User: A tyrosine sits beside a leucine in one helix of my target, a Pseudomonas protein containing a competence protein CoiA nuclease-like domain. What would a nanobody need to bind there?

Target: MTPDAFTHDDQPVYASDYTTNEWDALKARSLENPFAFKMGCCSSRAILKTSINGLQFFAHYSDECATAPETKWHIAGKDMVLGALNLYGVNPRMEVSGGTGKDRWKADVYFEFGDRKIAIELQRSYQHLRDFVRRQERYERYGVECYWLVRDEVAKPLSKSILRKRWIEEFNRTMPPDSFFVNLPTFFFGILNPEADVHVNVHSPRLSTSHFELLAAIFSNDLRWNGKHWSITPDTAG

Starting nanobody: QVQLQESGGGLVQAGGSLRLSCAASGNTLSGLDVGWYRQAPGKEREFVAAIFKSGRTLYADSVKGRFTISRDNAKNTVYLQMNSLKPEDTAVYYCASRDYGYWGQGTQVTVSS

Structure prediction before any mutation:
């Protein structure tokens, strides 16, 4: 796991390790001491920030070094998910670990709802289809539901791998007629675009929605495989 | 400039019903996500219910089956129908829209035993 920043002594620090009170105290001290924390990519001064949704993160103090696009995406995506979950009152936690030995996992965002344990993974870098499946199966062994939000750059090779897998295994190497083919029942993924219209910022084959509505569908257990693709079923009272 | 105004609160006996209204001035609520929240004295504000642009709804476990959120786009109003009220439902109720970032001043609901 890549540290969020480093102390002047090169000790790794993680924003998620601090309570709100601890973070606010560190933030004040970091403003008074410009050498307290540094960014790993350039060793320049790091500053502590809290988003409007309560996400604690490190940022560059000056504009001389740019945060990598995948890191910006990951921070923005976690902030958006945290904001929706806070709105729904489910008490989310960041960077939660579980499992033992070779089966250890670490969820970007984790929460519990009733008897359900839920992880939201924000995948910013290339990951082969076999690893999506392996990580999903690991979560399942610990009774954790896992839902993936991915960068567009991650989704492209993933979709190609899913298409090839289904083309070989289900269609006997004949071309399928419909884009829903790029889904697997094994796991859900949606492409999150933090810069898109907030009402339509998550896309999956045959699904375009908001992260708010997607998370609500997860809570209501309405995000389901329908035999062809993942879909959100109609809301039911009661 | 959007302002949200809650109404419909009051005193009611346990088992009774109330309907809260959330009206907006200055802009429309249609096509927006709208939520109801409540805060009892000395407690943190908690989520009650939401209605999304799509028409999908979400409820806190404590009110599921008793409360119903709905939208009337012609009246630019979101409603919270509260049935089978309990003393635990006593609170100031607020509506909010994520897109506006606004909270109304709230409406008091008091449920006597």
């Amino acid at each position: 796991m890549t540290p969020d920043a480093f102390t002047h002594d090169d000790q790794p620090v993680y924003a998620s390790d601090y309570t709100t009170n601890e973070w606010d105290a560190l933030k004040a001290r970091s403003l008074e001491n410009p050498f307290a924390f540094k960014m790993g990519c350039c060793s320049s001064r790091a500053i502590l920030k809290t988003s409007i949704n309560g996400l604690q993160f490190f940022a560059h103090y000056s504009d001389e070094c740019a945060t990598a696009p995948e890191t910006k995406w990951h921070i923005a995506g976690k902030d958006m998910v945290l904001g929706a979950l806070n709105l729904y009152g489910v008490n989310p936690r960041m960077e939660v670990s579980g499992g033992t030995g070779k089966d250890r996992w670490k969820a970007d965002v984790y929460f519990e709802f009733g008897d359900r344990k839920i992880a939201i993974e924000l995948q910013r870098s290339y990951q082969h289809l076999r690893d999506f499946v392996r990580r999903q199966e690991r979560y399942e062994r610990y009774g954790v539901e896992c839902y993936w939000l991915v960068r567009d750059e991650v989704a492209k090779p993933l979709s190609k791998s899913i298409l090839r897998k289904r083309w070989i295994e289900e269609f006997n190497r004949t071309m399928p007629p419909d884009s829903f083919f790029v889904n697997l029942p094994t796991f859900f993924f949606g492409i999150l675009n933090p810069e898109a219209d907030v009402h339509v910022n998550v896309h999956s084959p045959r699904l375009s929605t908001s992260h708010f509505e997607l998370l609500a569908a997860i809570f209501s257990n309405d995000l389901r495989w329908n035999g062809k693709h993942w879909s959100i079923t109609p809301d039911t009272a009661g | 400039q959007v302002q949200l105004q809650e109404s419909g609160g009051g005193l009611v006996q346990a088992g009774g019903s109330l309907r809260l209204s959330c009206a907006a001035s200055g802009n429309t609520l249609s096509g927006l996500d709208v939520g109801w929240y409540r805060q009892a004295p000395g407690k943190e504000r908690e989520f009650v219910a939401a209605i999304f642009k799509s028409g999908r709804t979400l409820y806190a476990d404590s009110v599921k089956g008793r409360f119903t959120i709905s939208r009337d786009n012609a009246k630019n109003t979101v409603y919270l129908q509260m049935n089978s009220l309990k003393p635990e439902d006593t609170a100031v109720y607020y509506c909010a829209s994520r897109d506006y970032g606004y909270w109304g001043q709230g409406t008091q609901v008091t449920v006597s035993s």

Expert: We can follow replacements trial by trial, comparing each with the baseline, the best design so far. All structures and binding effects here are predictions, not laboratory measurements. Numbering is sequential along each chain rather than by an antibody scheme.

User: What about aspartate 33 to glycine in the nanobody's CDR1, with phenylalanine 52 to leucine in CDR2?

Expert: Neither original residue has known partners, because the starting design has no reliable pose. The pair scores below it. The variant is not confidently placed either, so contacts offer no explanation.

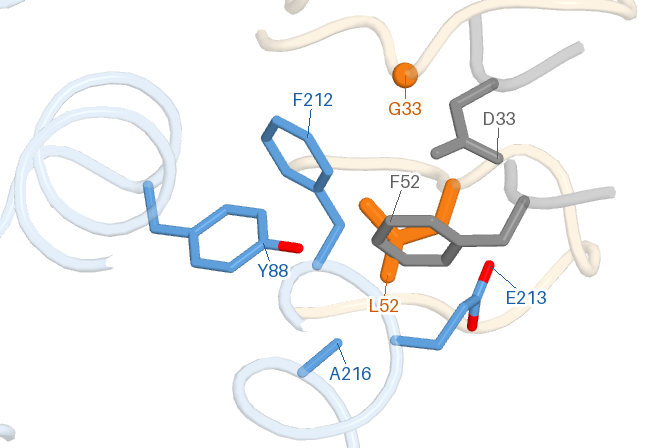
Binder Leu52 and Gly33 with target Tyr88, Phe212, Glu213 and Ala216, showing old side chains in gray, new in orange and target residues in blue. These views use one predicted model apiece and draw its polar contacts as dashes; the text follows the consensus of the predictions, so the two can differ.

User: And serine 54 to glutamate with threonine 57 to serine?

Expert: These CDR2 residues also lack assigned contacts. The variant is inferior by the score, and its position remains uncertain, so the starting design stays.

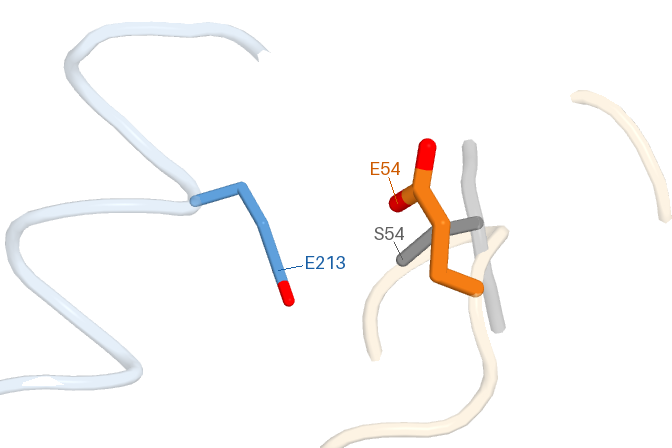
Serine 54 to glutamate, shown with target Glu213.

User: What of threonine 57 to arginine, plus arginine 98 to leucine in CDR3?

Expert: Again, the old residues have no established partners. This pair is expected to enhance affinity and becomes the baseline, now with a defined pose. Arg57 forms a salt bridge and a backbone hydrogen bond with target Asp235, and hydrogen-bonds to the backbone of Ala237. Leu98 grazes target Leu87, Tyr88 and Phe212. Placing a positive charge by an acid and removing one from a hydrophobic patch could both help, but their effects are not separated.

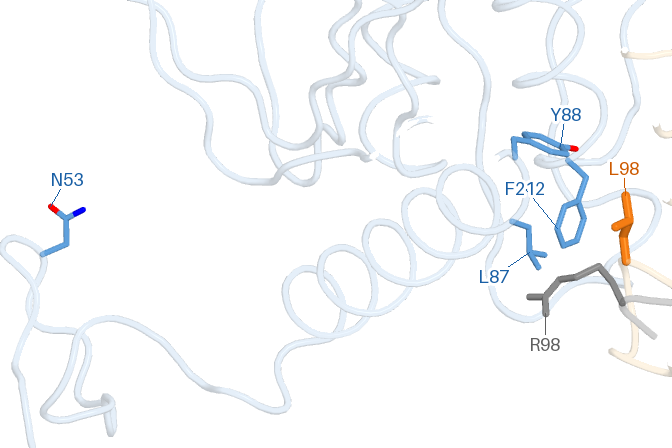
Arginine 98 to leucine, shown with target Asn53, Leu87, Tyr88 and Phe212.

User: How does phenylalanine 52 to tryptophan fare?

Expert: Phe52 rests against target Tyr88, Phe212, Glu213 and Ala216. The replacement scores far below the baseline. No dependable pose remains, perhaps because the double ring is too bulky for that space.

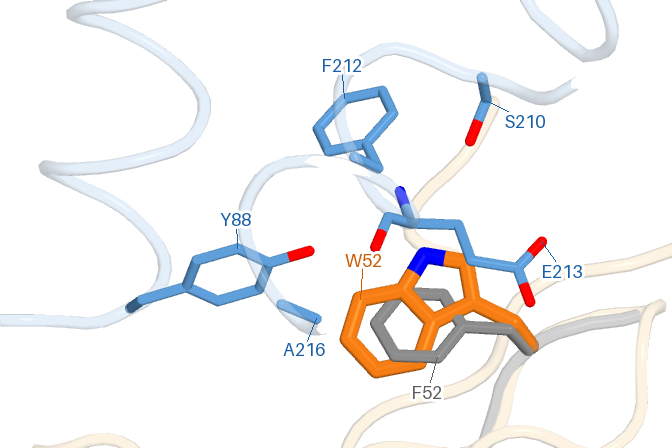
Phenylalanine 52 to tryptophan, overlaid on the earlier pose, with target Tyr88, Ser210, Phe212, Glu213 and Ala216.

User: And leucine 58 to isoleucine, in CDR2?

Expert: Leu58 packs against target Tyr88, Ala216 and Phe219. The score is essentially level, so leucine stays. Isoleucine reaches the same residues, as suits a similar hydrophobic side chain. Elsewhere, binder Arg56 gains contact with target Ala217, while Arg57 loses its backbone-mediated bonds to Asp235 and Ala237.

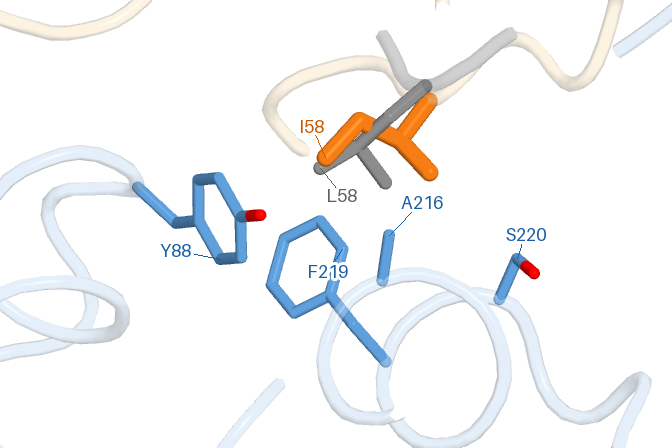
Leucine 58 to isoleucine, shown with target Tyr88, Ala216, Phe219 and Ser220.

User: What about leucine 32 to asparagine with serine 54 to tyrosine?

Expert: Leu32, in CDR1, brushes target His199, and Ser54 hydrogen-bonds to target Glu213. Together the replacements are expected to reduce affinity greatly. The pose becomes uncertain. A large ring may disrupt the serine's bond, though Asn32 could also be responsible.

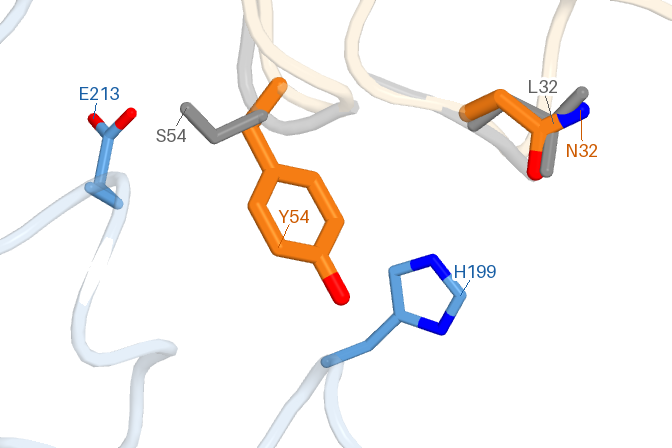
Binder replacements Tyr54 and Asn32, shown with target His199 and Glu213.

User: And lysine 53 to arginine with serine 54 to glycine?

Expert: Lys53, in CDR2, lies against target His199 and hydrogen-bonds to its backbone, while Ser54 bonds to Glu213. This variant is inferior by the score and cannot be placed reliably. Glycine removes the hydroxyl and arginine enlarges the charged tip, and either might matter.

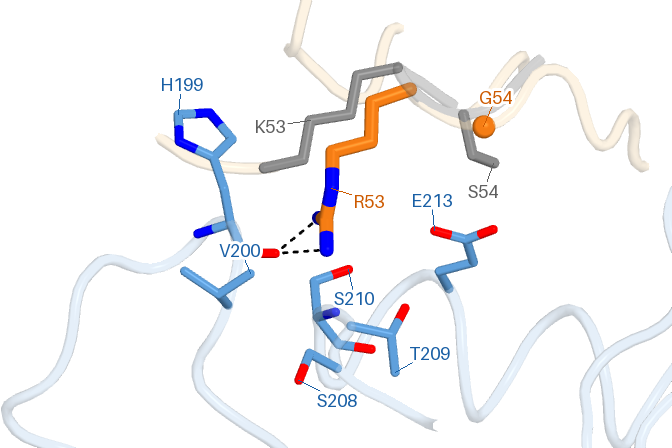
Binder replacements Arg53 and Gly54, shown with target His199, Val200, Ser208, Thr209, Ser210 and Glu213.

User: What does arginine 57 to tyrosine do?

Expert: Arg57 engages target Asp235 and the backbone of Ala237. Tyrosine scores below it and leaves no settled pose. A neutral ring cannot keep the salt bridge, which suggests that the charge matters.

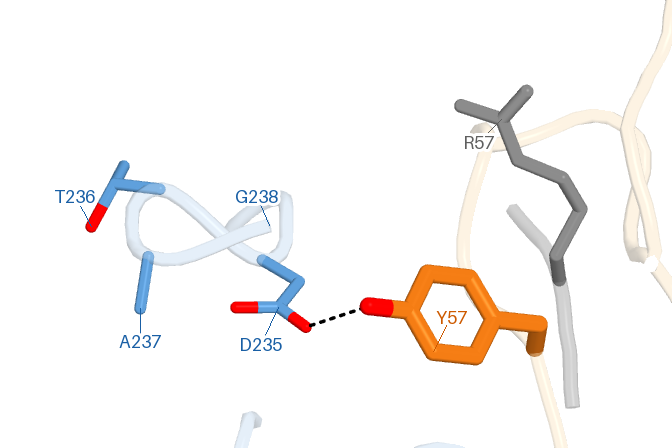
Arginine 57 to tyrosine, shown with target Asp235, Thr236, Ala237 and Gly238.

User: And aspartate 99 to glutamine, in CDR3?

Expert: Asp99 contacts target Val198 and His199, hydrogen-bonding to the histidine. Glutamine is superior by the score and joins the baseline. It packs against both and also reaches target Phe212, although the histidine bond disappears, as does binder Arg57's bond to Ala237. A longer, uncharged side chain probably suits this partly hydrophobic surface.

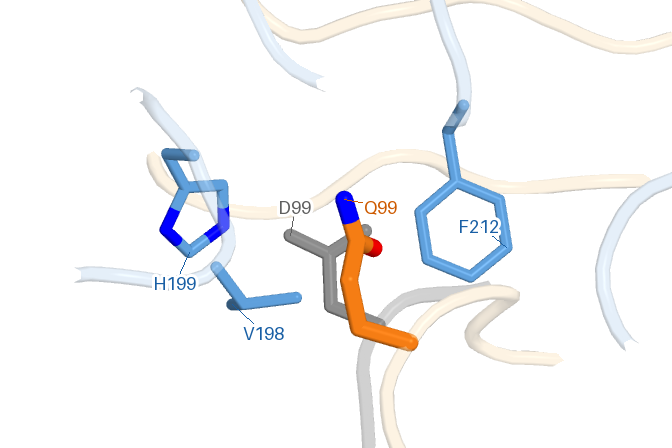
Aspartate 99 to glutamine, shown with target Val198, His199 and Phe212.

User: What about phenylalanine 52 to tyrosine with glutamine 99 to methionine?

Expert: Phe52 sits against target Tyr88, Phe212, Glu213 and Ala216, and Gln99 against Val198, His199 and Phe212. A large drop in affinity is expected, and the model finds no convincing pose. One site gains a hydroxyl and the other loses an amide, so this trial alone cannot assign the cause.

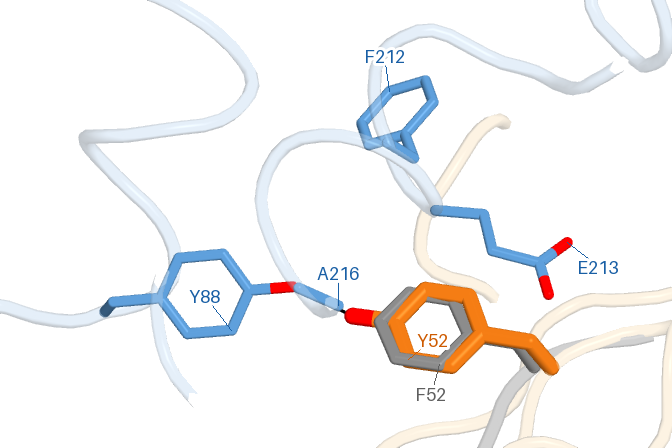
Phenylalanine 52 to tyrosine, paired here with Met99, shown with target Tyr88, Phe212, Glu213 and Ala216.

User: And leucine 58 to arginine?

Expert: Leu58 covers target Tyr88, Ala216 and Phe219. Arginine scores below the baseline. It retains only Ala216, suggesting that a charged side chain fits this hydrophobic patch poorly. Binder Asp33 gains a hydrogen bond to target Ser210, but binder Arg56 loses its salt bridge to Asp222.

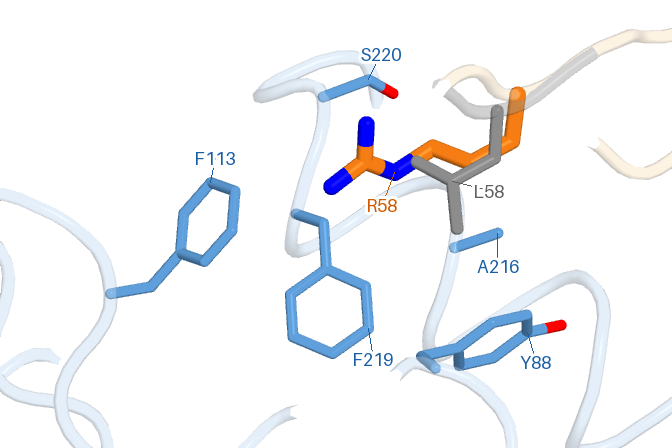
Leucine 58 to arginine, shown with target Tyr88, Phe113, Ala216, Phe219 and Ser220.

User: How about leucine 32 to phenylalanine?

Expert: Leu32 only skims target His199. Predicted affinity is about unchanged, and the baseline stands. Phe32 makes no lasting contact with the target, so the position seems peripheral.

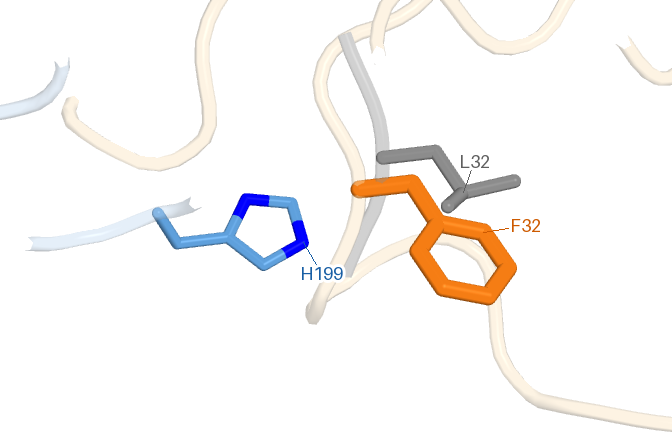
Leucine 32 to phenylalanine, shown with target His199.

User: And phenylalanine 52 to tryptophan with glutamine 99 to valine?

Expert: Both old residues touch target Phe212, with Phe52 also meeting Tyr88, Glu213 and Ala216, and Gln99 meeting Val198 and His199. The pair is far inferior by the score, with no trustworthy pose. Tryptophan alone has a similar effect, so we learn little about valine.

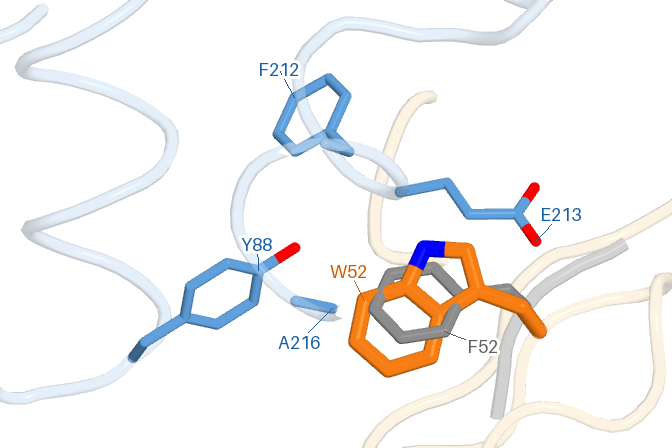
Phenylalanine 52 to tryptophan, paired here with Val99, shown with target Tyr88, Phe212, Glu213 and Ala216.

User: What about phenylalanine 52 to tyrosine by itself?

Expert: The phenylalanine contacts target Tyr88, Phe212, Glu213 and Ala216. This replacement is expected to reduce affinity. Yet Tyr52 keeps those partners and adds a hydrogen bond to Tyr88, so the contacts do not explain the loss. The steeper fall alongside Met99 suggests that methionine carries its own cost in that pair.

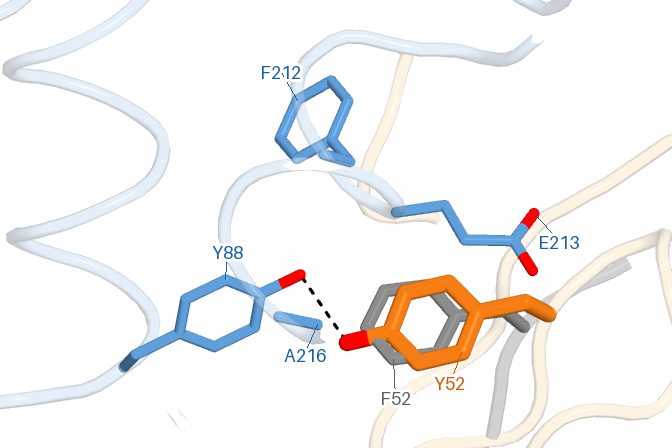
Phenylalanine 52 to tyrosine alone, shown with target Tyr88, Phe212, Glu213 and Ala216.

User: And glycine 31 to aspartate with leucine 58 to tyrosine?

Expert: Gly31, in CDR1, hydrogen-bonds through its backbone to target His199, and Leu58 lies on Tyr88, Ala216 and Phe219. The pair scores far above the baseline and is carried forward. Tyr58 keeps those partners, while Asp31 just brushes His199. Binder Asp33 now packs against His199, bonds to it through the backbone and hydrogen-bonds to target Ser210, while binder Phe52 loses contact with Tyr88. The ring may cover the patch better, or CDR1 may settle more favorably, but neither replacement is tested alone.

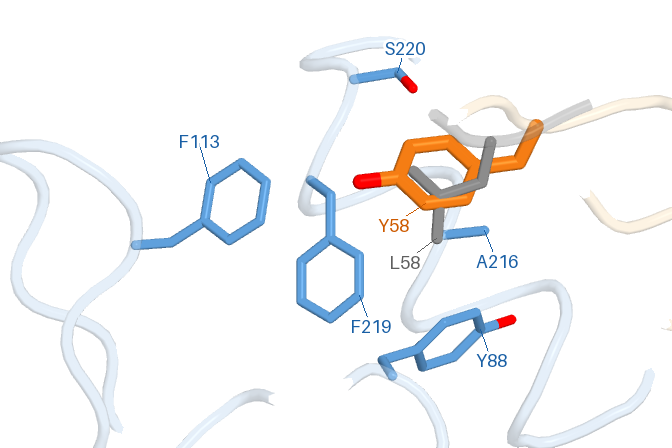
Leucine 58 to tyrosine, shown with target Tyr88, Phe113, Ala216, Phe219 and Ser220.

User: Which design comes out best, and what does this target want?

Expert: That latest baseline, carrying Asp31, Arg57, Tyr58, Leu98 and Gln99, scores far above the start and has a confidently predicted interface.

Final nanobody: QVQLQESGGGLVQAGGSLRLSCAASGNTLSDLDVGWYRQAPGKEREFVAAIFKSGRRYYADSVKGRFTISRDNAKNTVYLQMNSLKPEDTAVYYCASLQYGYWGQGTQVTVSS

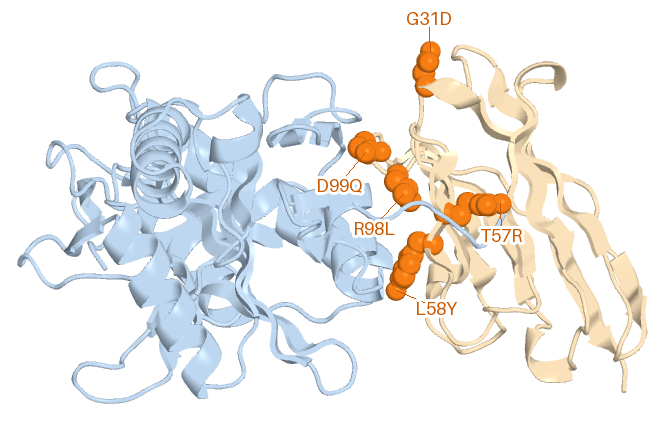
The final complex, with the target pale blue, the binder pale orange and side chains that differ from the start as orange spheres.

The predictions favor hydrophobic cover for the target's helices. Binder Phe52 meets Phe212 and Ala216, Leu98 meets Phe212, and Tyr58 meets Tyr88, Ala216 and Phe219. Framework Tyr37, Phe47 and Trp103, never varied, cover target Leu87 and Tyr88.

Around that core, they favor positive and polar partners. Binder Lys53, Arg56 and Arg57 form salt bridges with target Asp197, Asp222 and Asp235 respectively, and Ser54 bonds to Glu213. Neutral Gln99 hydrogen-bonds to target Val198 and His199 in the final design, with binder Asp33 and Tyr100 also against that loop.

They argue against enlarging binder Phe52, putting arginine at 58 or giving up the charge at 57. Replacing Lys53 or Ser54 also looks risky, though that evidence comes only from paired replacements.